Side-chain replacements in an antibody Fv against an archaeal ferredoxin-type protein

The target was a 4Fe-4S ferredoxin-type domain-containing protein from a Candidatus Bathyarchaeota archaeon, and the sequence used may be one domain of it. Its site consisted mostly of helices and loops, where prolines, cysteines, threonines and aliphatic side chains lay alongside glutamates and lysines.

Target sequence: MTSEKSYILTEKCKRCEVCPPIQACPSKAFYRFDPDYPPVVDLEMCLGCGTCVETCPHKAVILKKPA

Starting antibody Fv: VH: EVKLLESGPGLVQPSQTLSLTCTVSGFSSIISRDSWVRQPPGKGLEWIAAIYPNDYTAYNSALKSRLSINRDTSKSQVFLKMNSLQTEDTAIYFCTRREGLLRKEYWGPGTMVTVSS VL: DIQMTQSPPSLSASLGDKVTITCQASQDIDDLLAWYQQKPGKAPRQLIRYTSELELGTPSRFSGSGSGRDFSFSISNVASEDIASYYCLQFYDSWTFGAGTKLEIK

Computed backbone of the complex, before any changes:
Amino acid sequence: MTSEKSYILTEKCKRCEVCPPIQACPSKAFYRFDPDYPPVVDLEMCLGCGTCVETCPHKAVILKKPA
Amino acid sequence: EVKLLESGPGLVQPSQTLSLTCTVSGFSSIISRDSWVRQPPGKGLEWIAAIYPNDYTAYNSALKSRLSINRDTSKSQVFLKMNSLQTEDTAIYFCTRREGLLRKEYWGPGTMVTVSS
Amino acid sequence: DIQMTQSPPSLSASLGDKVTITCQASQDIDDLLAWYQQKPGKAPRQLIRYTSELELGTPSRFSGSGSGRDFSFSISNVASEDIASYYCLQFYDSWTFGAGTKLEIK
């Protein structure tokens, strides 16, 4: 269960000006380097809690096990 | 074990403001989403509001103008305020927590709120 | 708003039966659907999340399936402790519960 991590489905990401996953992530695992690109997830920092799945309005975040 | 307990006024009059408190006891991480869900007598469940880590909030769109959800993590309490109560707001109000690390959902027993003159 | 149409509103089964409850969403909600059980006089309990993932402690006789708009929840080998109301919940956009299905044992 906790082995799952957040991954961004870039085709669903709308690159919102304000990204709710960035705001709500308790470990601050979501980074945004450029507003024209989706945020990236630091898998080492990600806790696998699922907050981002629920808070993204375009449902661009999923939980899955790393390869 | 994590336990949730709602407390509220029981009986209130129309037009008043409802204030509910959910107290969380037992070990639980701050990595949690807390929500309020209500159930009118003999009817189904209705989601009302949620508060996520870093106090990111979400509200039922039909009720949003009347609602406020807050929490005080130092006291392990979650609060709901609902303005302009009407008789159709009569329901059992539940608080619920999804603990993010265990991916486990806990519910309080609910508290009955009756809106009547 | 996303509407959830849950069927049937009530259901009567014998011990050992298999029962199936359905929910239809008014739009595509991917797999963002959960199933809840509420026993009489008790708080709801989440049994299934993401359409088919059993929550910790959910007996394996419970199952869920579907995708997009059409979802099913089944109980195989119905037992007396399964007397409850069952609700689907979409969490794709906000939160919307189905109207519920009351299960009785005849």
């Amino acid at each position: 269960m906790t082995s799952e991590k957040s991954y961004i489905l870039t085709e669903k990401c709308k690159r919102c000006e304000v990204c709710p996953p960035i705001q709500a992530c308790p470990s601050k695992a979501f980074y945004r380097f450029d507003p024209d690109y989706p945020p990236v997830v630091d898998l080492e920092m990600c806790l696998g809690c699922g907050t981002c799945v629920e808070t993204c309005p375009h449902k661009a975040v999923i939980l899955k096990k790393p390869a | 074990e994590v336990k949730l307990l709602e407390s509220g006024p029981g009986l209130v009059q129309p037009s008043q403001t409802l204030s509910l408190t959910c107290t969380v006891s037992g070990f639980s991480s701050i990595i949690s989403r807390d929500s309020w869900v209500r159930q009118p007598p003999g009817k189904g469940l209705e989601w009302i509001a949620a508060i996520y880590p870093n106090d990111y909030t979400a509200y039922n769109s039909a009720l949003k103008s009347r609602l406020s959800i807050n929490r005080d993590t130092s006291k392990s309490q979650v609060f709901l305020k609902m303005n302009s109560l009407q008789t159709e707001d009569t329901a059992i109000y539940f608080c619920t927590r999804r603990e993010g690390l265990l991916r486990k959902e806990y519910w309080g027993p609910g508290t009955m709120v009756t809106v009547s003159s | 708003d996303i509407q959830m149409t849950q069927s049937p509103p009530s259901l009567s089964a014998s011990l050992g039966d298999k029962v199936t409850i359905t929910c239809q969403a008014s739009q595509d909600i991917d797999d963002l659907l959960a199933w809840y059980q509420q026993k009489p006089g008790k708080a709801p309990r989440q049994l299934i999340r993401y359409t088919s993932e059993l929550e910790l402690g959910t007996p394996s006789r419970f199952s869920g399936s579907g995708s997009g708009r059409d979802f099913s929840f089944s109980i195989s080998n119905v037992a007396s402790e399964d007397i409850a109301s069952y609700y689907c919940l979409q969490f794709y956009d906000s939160w919307t519960f189905g109207a519920g299905t009351k299960l009785e044992i005849k």

Binder residues carry the prefix H: for the heavy chain or L: for the light chain, and residues without a prefix belong to the target. Numbering runs sequentially along each chain and follows no antibody scheme. All structures and effects on binding described here came from computational prediction, with no laboratory measurement behind them. Each variant made one replacement in the incumbent, meaning the best design up to that point.

The H:Y56→Q variant showed far poorer predicted binding than the starting design. In CDR-H2, the tyrosine had rested against P20, A24 and T55, whose small, largely nonpolar surfaces suit a flat aromatic ring. Glutamine is flexible and polar and probably could not cover them in the same way, although the variant could not be placed reliably on the target and its contacts remained unknown. The tyrosine was kept.

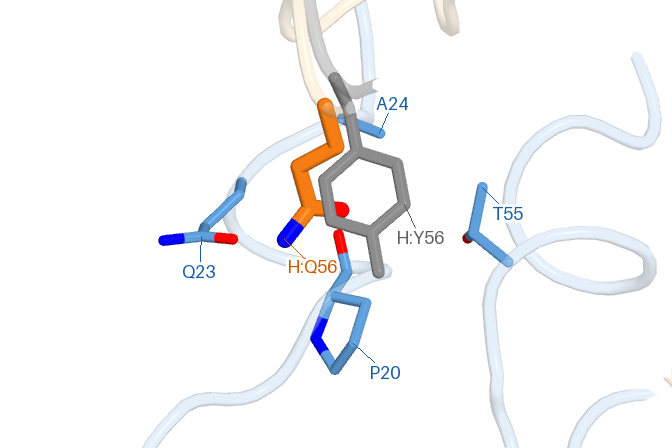
H:Y56→Q laid onto the earlier design's pose, with the old side chain in gray, the new one in orange and target residues P20, Q23, A24 and T55 in blue. Dashes in these pictures mark polar contacts in a single prediction; some don't hold up in repeat predictions, and the text doesn't count them.

Against the target, the H:P53→D variant was predicted to perform worse than the incumbent. This CDR-H2 proline had sat against P26 and T51, and no dependable arrangement of the complex emerged with aspartate. Proline offers a compact nonpolar ring and restrains its own loop, so a charge beside P26, a looser backbone or both may have been responsible. The starting design remained the incumbent.

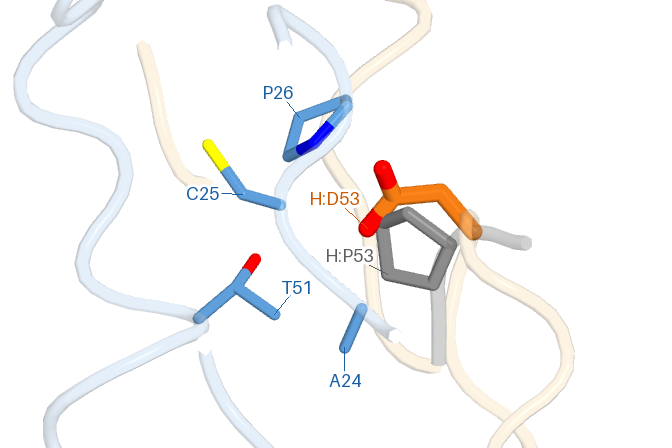
H:P53→D laid onto the earlier design's pose, beside target residues A24, C25, P26 and T51.

As a result of H:G100→L, predicted affinity toward the target was gained. The glycine in CDR-H3 had only grazed G48 and C49, whereas leucine settled against C49. Elsewhere, H:L101 also came to rest on C49 and H:Y56 reached Q23, while H:P53 lost its contact with T51. A nonpolar side chain plausibly filled space that glycine had left empty over this target loop. The variant became the incumbent.

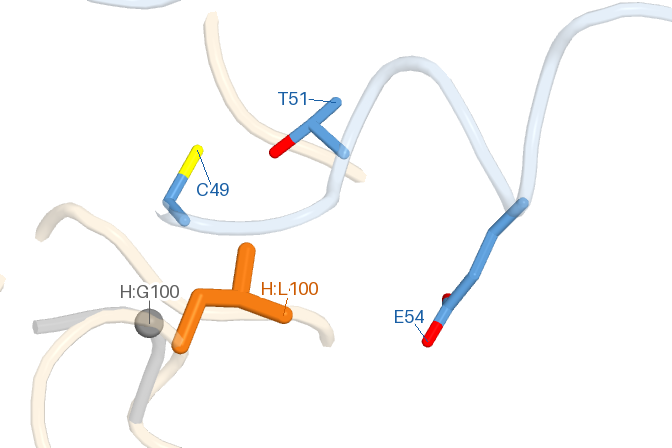
H:G100→L with target residues C49, T51 and E54.

For the binder carrying L:D30→E, the modelled association with the target was about on par with the incumbent. Aspartate at this CDR-L1 position had formed a salt bridge with K12, and glutamate formed it too. A flexible lysine can presumably accommodate a partner that is one methylene longer, leaving little to choose between the two acids. The aspartate stayed.

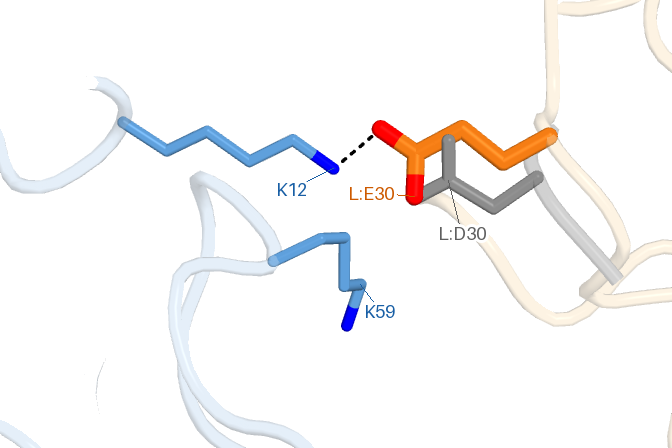
L:D30→E with target residues K12 and K59.

The model suggested that H:R98→Y left affinity for the target higher than before. Neither arginine nor tyrosine at this CDR-H3 position touched the target consistently, and the only contact to change was that of L:Y50, which no longer lay firmly against V53. The contacts therefore did not explain the gain, and an indirect effect on the shape of the loop was only a possibility. The replacement was carried forward alongside H:L100.

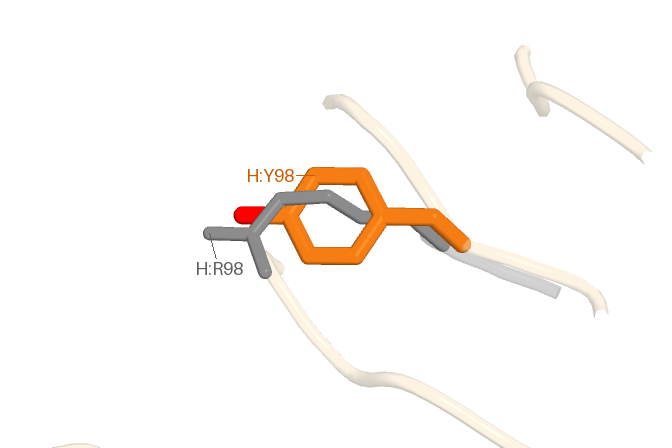
H:R98→Y, with no target residue close enough to be drawn.

Under the H:R33→G variant, interaction with the target was expected to be strongly disfavored. The CDR-H1 arginine had formed a salt bridge with E54, a helix residue that also accepted a hydrogen bond from H:Y52. With glycine, the prediction settled on no trustworthy binding geometry. Removing the positive partner of a glutamate within the interface was a likely cause, and the extra backbone freedom of glycine may have contributed. The arginine was retained.

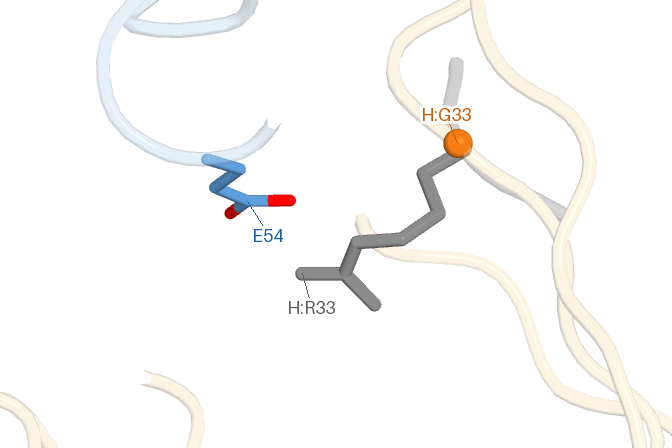
H:R33→G laid onto the earlier design's pose, beside target residue E54.

The H:I31→L variant showed poorer computed binding than the incumbent. Isoleucine in CDR-H1 had spanned P26 and C49, while leucine kept P26 and lost C49. The two side chains match in size and are similarly hydrophobic, but isoleucine branches closer to the backbone. That shape apparently let it touch both target loops at once, and it stayed in the design.

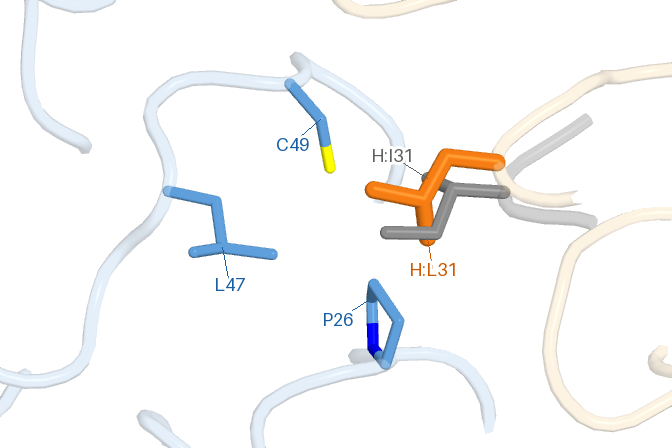
H:I31→L with target residues P26, L47 and C49.

Against the target, the L:L32→Y variant performed better than the incumbent in the prediction. Leucine in CDR-L1 had leaned on K59 alone, and tyrosine preserved that contact while extending to V53. An aromatic ring can lie along the hydrocarbon stem of a lysine and still present surface to a nearby valine, which probably accounted for the improvement. The new incumbent carried L:Y32 together with H:Y98 and H:L100.

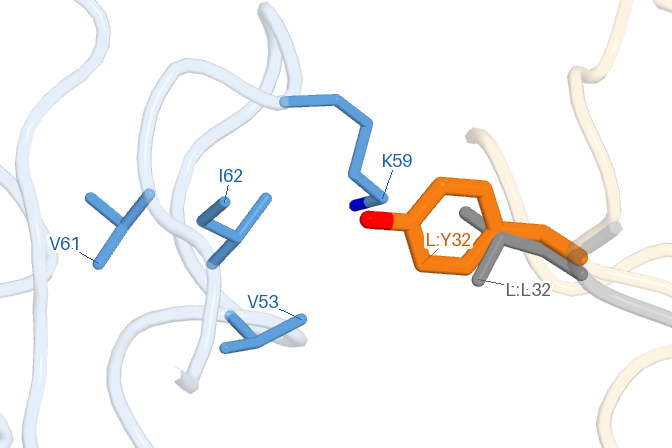
L:L32→Y with target residues V53, K59, V61 and I62.

As a result of H:L101→R, a great deal of predicted affinity was lost. This CDR-H3 leucine had covered L47 and C49, a hydrophobic stretch of target loop, and the arginine variant could not be positioned with any certainty. Those residues offer no countercharge to a guanidinium group, so the replacement probably exchanged a good nonpolar fit for a charge that was costly to bury. The leucine was kept.

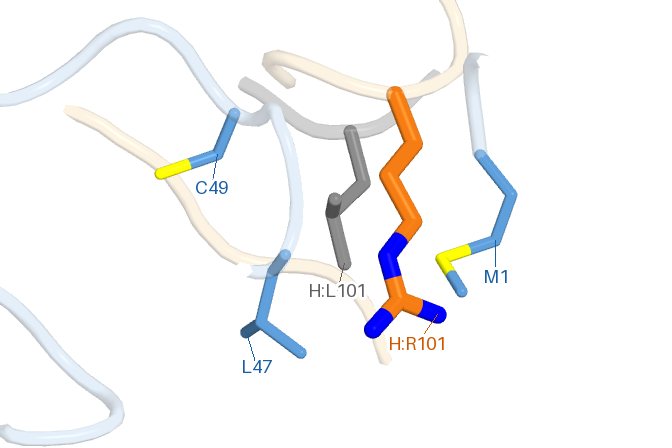
H:L101→R laid onto the earlier design's pose, beside target residues M1, L47 and C49.

For the binder carrying H:R103→S, the computed association with the target was roughly level with that of the incumbent. The arginine, also in CDR-H3, had formed a salt bridge with E4, whereas serine made no lasting contact. That ion pair near the target's N terminus seemed to contribute little, perhaps because water competed well for both charges. It contrasted with the pairing of H:R33 and E54, suggesting that the worth of a salt bridge depended on its surroundings. The incumbent kept H:R103.

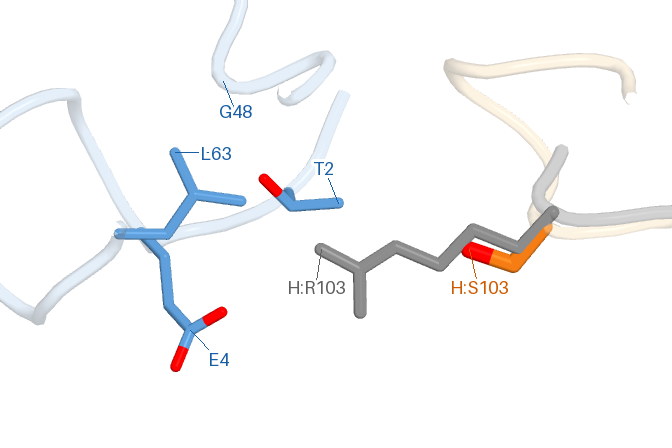
H:R103→S with target residues T2, E4, G48 and L63.

The model suggested that L:Y92→E left affinity lower than before. The CDR-L3 tyrosine had lain against K59 and shared a backbone hydrogen bond with it, but glutamate only brushed the lysine despite their opposite charges. Hydrogen bonds involving backbone atoms appeared between H:N54 and A24 and between L:F91 and K59, without making up the difference. The surface of the ring was apparently more useful here than a negative charge, and the replacement was dropped.

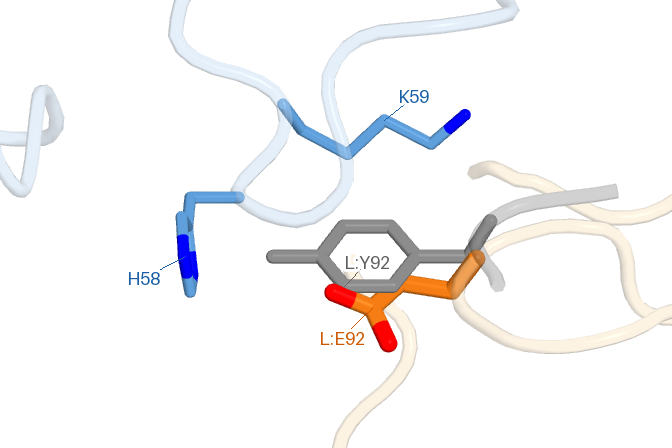
L:Y92→E with target residues H58 and K59.

Under the H:L100→M variant, interaction with the target was predicted to be essentially unaffected. Leucine had contacted C49, and the longer methionine reached G50 and T51 as well. The wider contact may have been offset by the cost of ordering a more flexible side chain, or covering C49 may have supplied most of the available benefit. The leucine stayed.

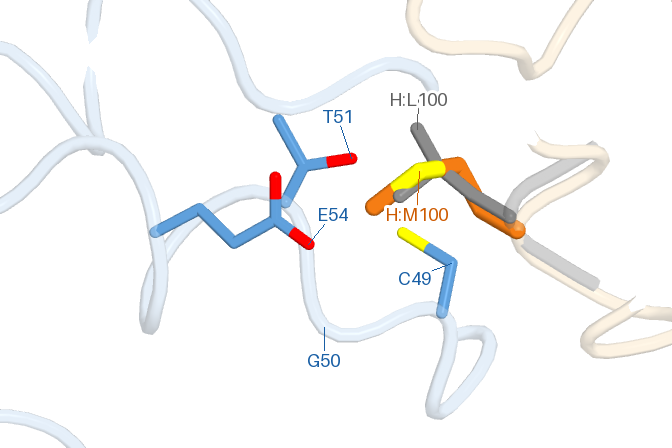
H:L100→M with target residues C49, G50, T51 and E54.

The L:Y50→F variant showed practically unchanged binding in the model. Both rings at this CDR-L2 position made only glancing contact with V53. Phenylalanine is tyrosine without its hydroxyl, so the result implied that this group did little at the interface. The incumbent was left as it was.

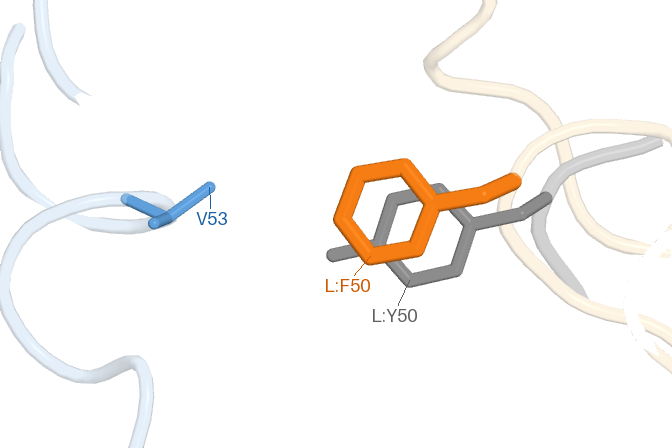
L:Y50→F with target residue V53.

Against the target, the L:Y32→Q variant was computed to perform worse than the incumbent. Where tyrosine had rested on V53 and K59, glutamine lost the valine and scarcely met the lysine. Although glutamine can form hydrogen bonds, it lacks a broad nonpolar face. Together with the earlier leucine, this pointed to the reach and flat surface of the ring as the useful features, and the tyrosine was retained.

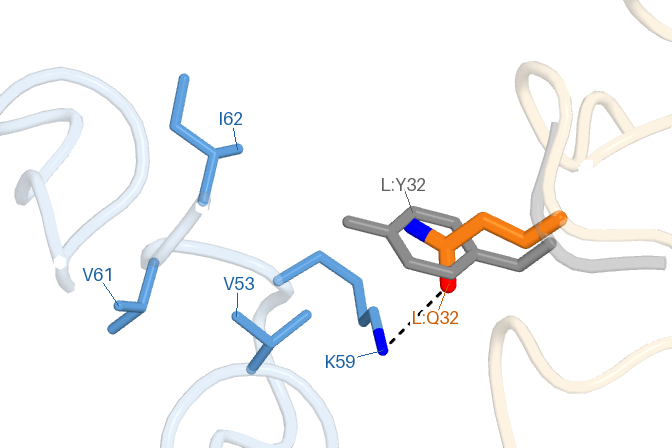
L:Y32→Q with target residues V53, K59, V61 and I62.

As a result of H:P53→F, modelled affinity toward the target fell sharply. In the incumbent, proline again touched both P26 and T51, while phenylalanine held only P26. Its neighbors changed too: H:N54 traded its hydrogen bond to the backbone of C25 for one to the backbone of A24, and H:Y56 lost Q23. Farther away, L:Y50 gained firmer contact with V53. The bulky ring probably disturbed the seating of CDR-H2. Since aspartate had also fared worse, the position seemed to call for the compact, rigid shape of proline, which was kept.

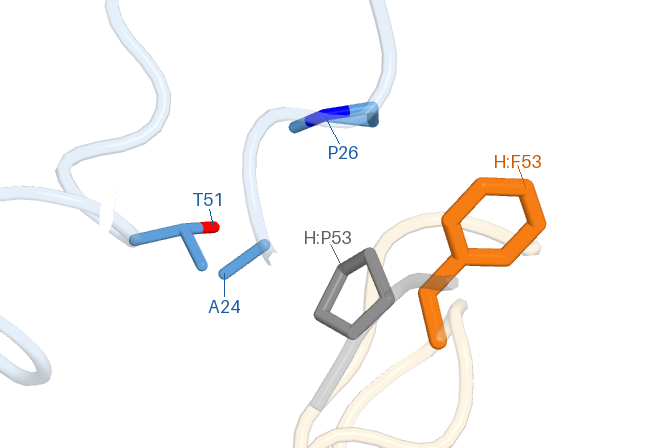
H:P53→F with target residues A24, P26 and T51.

For the binder carrying L:Y92→R, the predicted association was disfavored relative to the incumbent. Arginine still lay against K59 and formed a hydrogen bond to the backbone of P57, but the backbone hydrogen bond with K59 disappeared, as did the contact of L:W95 with E54. A positive charge beside the lysine may have added a penalty. With both glutamate and arginine falling short, a neutral aromatic ring appeared to seat this loop better, and the tyrosine stayed.

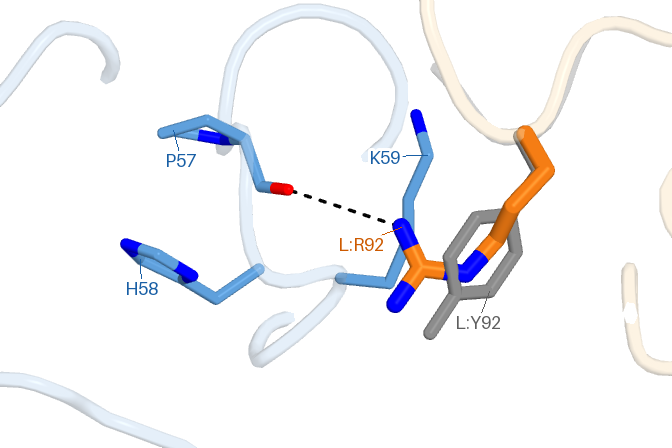
L:Y92→R with target residues P57, H58 and K59.

The best design overall combined H:G100→L, H:R98→Y and L:L32→Y. It was predicted to bind far better than the starting design, and its interface was modelled with confidence.

Final sequence: VH: EVKLLESGPGLVQPSQTLSLTCTVSGFSSIISRDSWVRQPPGKGLEWIAAIYPNDYTAYNSALKSRLSINRDTSKSQVFLKMNSLQTEDTAIYFCTRYELLLRKEYWGPGTMVTVSS VL: DIQMTQSPPSLSASLGDKVTITCQASQDIDDYLAWYQQKPGKAPRQLIRYTSELELGTPSRFSGSGSGRDFSFSISNVASEDIASYYCLQFYDSWTFGAGTKLEIK

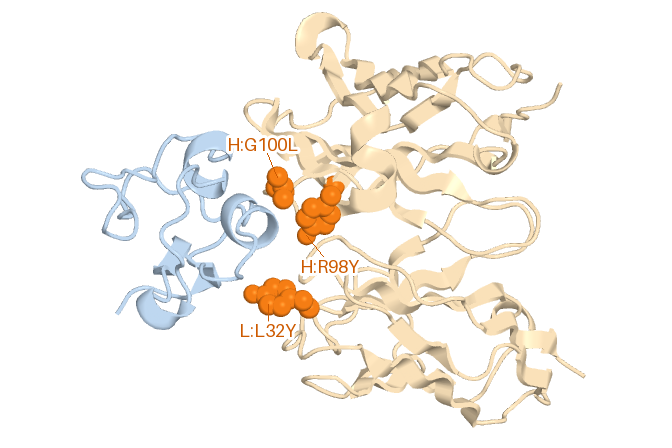
The whole final complex, with the target in pale blue, the binder in pale orange and the side chains that differ from the start as orange spheres.

The predictions favored a binder that covered the target's nonpolar surfaces closely and gave E54 a positive partner. In the heavy chain, this meant arginine at H:33 facing E54, an aromatic ring at H:56 over P20, Q23, A24 and T55, a compact proline at H:53 against P26 and T51, and isoleucine at H:31 between P26 and C49. The loop bearing L47 and C49 was best met by leucine at H:101 and either leucine or methionine at H:100. Tyrosine was preferred to arginine at H:98 for reasons the contacts did not reveal. In the light chain, tyrosines at L:32 and L:92 were favored around K59, with the former also reaching V53. H:Y52, H:N54 and L:W95 took part in the final interface but were never replaced, so their importance remained untested.

The predictions tolerated either acid at L:30, phenylalanine at L:50 and serine at H:103. They argued against charged side chains at H:53, H:101 and L:92, glutamine in place of the rings at H:56 and L:32, a bulky ring at H:53, altered branching at H:31, and removal of the arginine that paired with E54.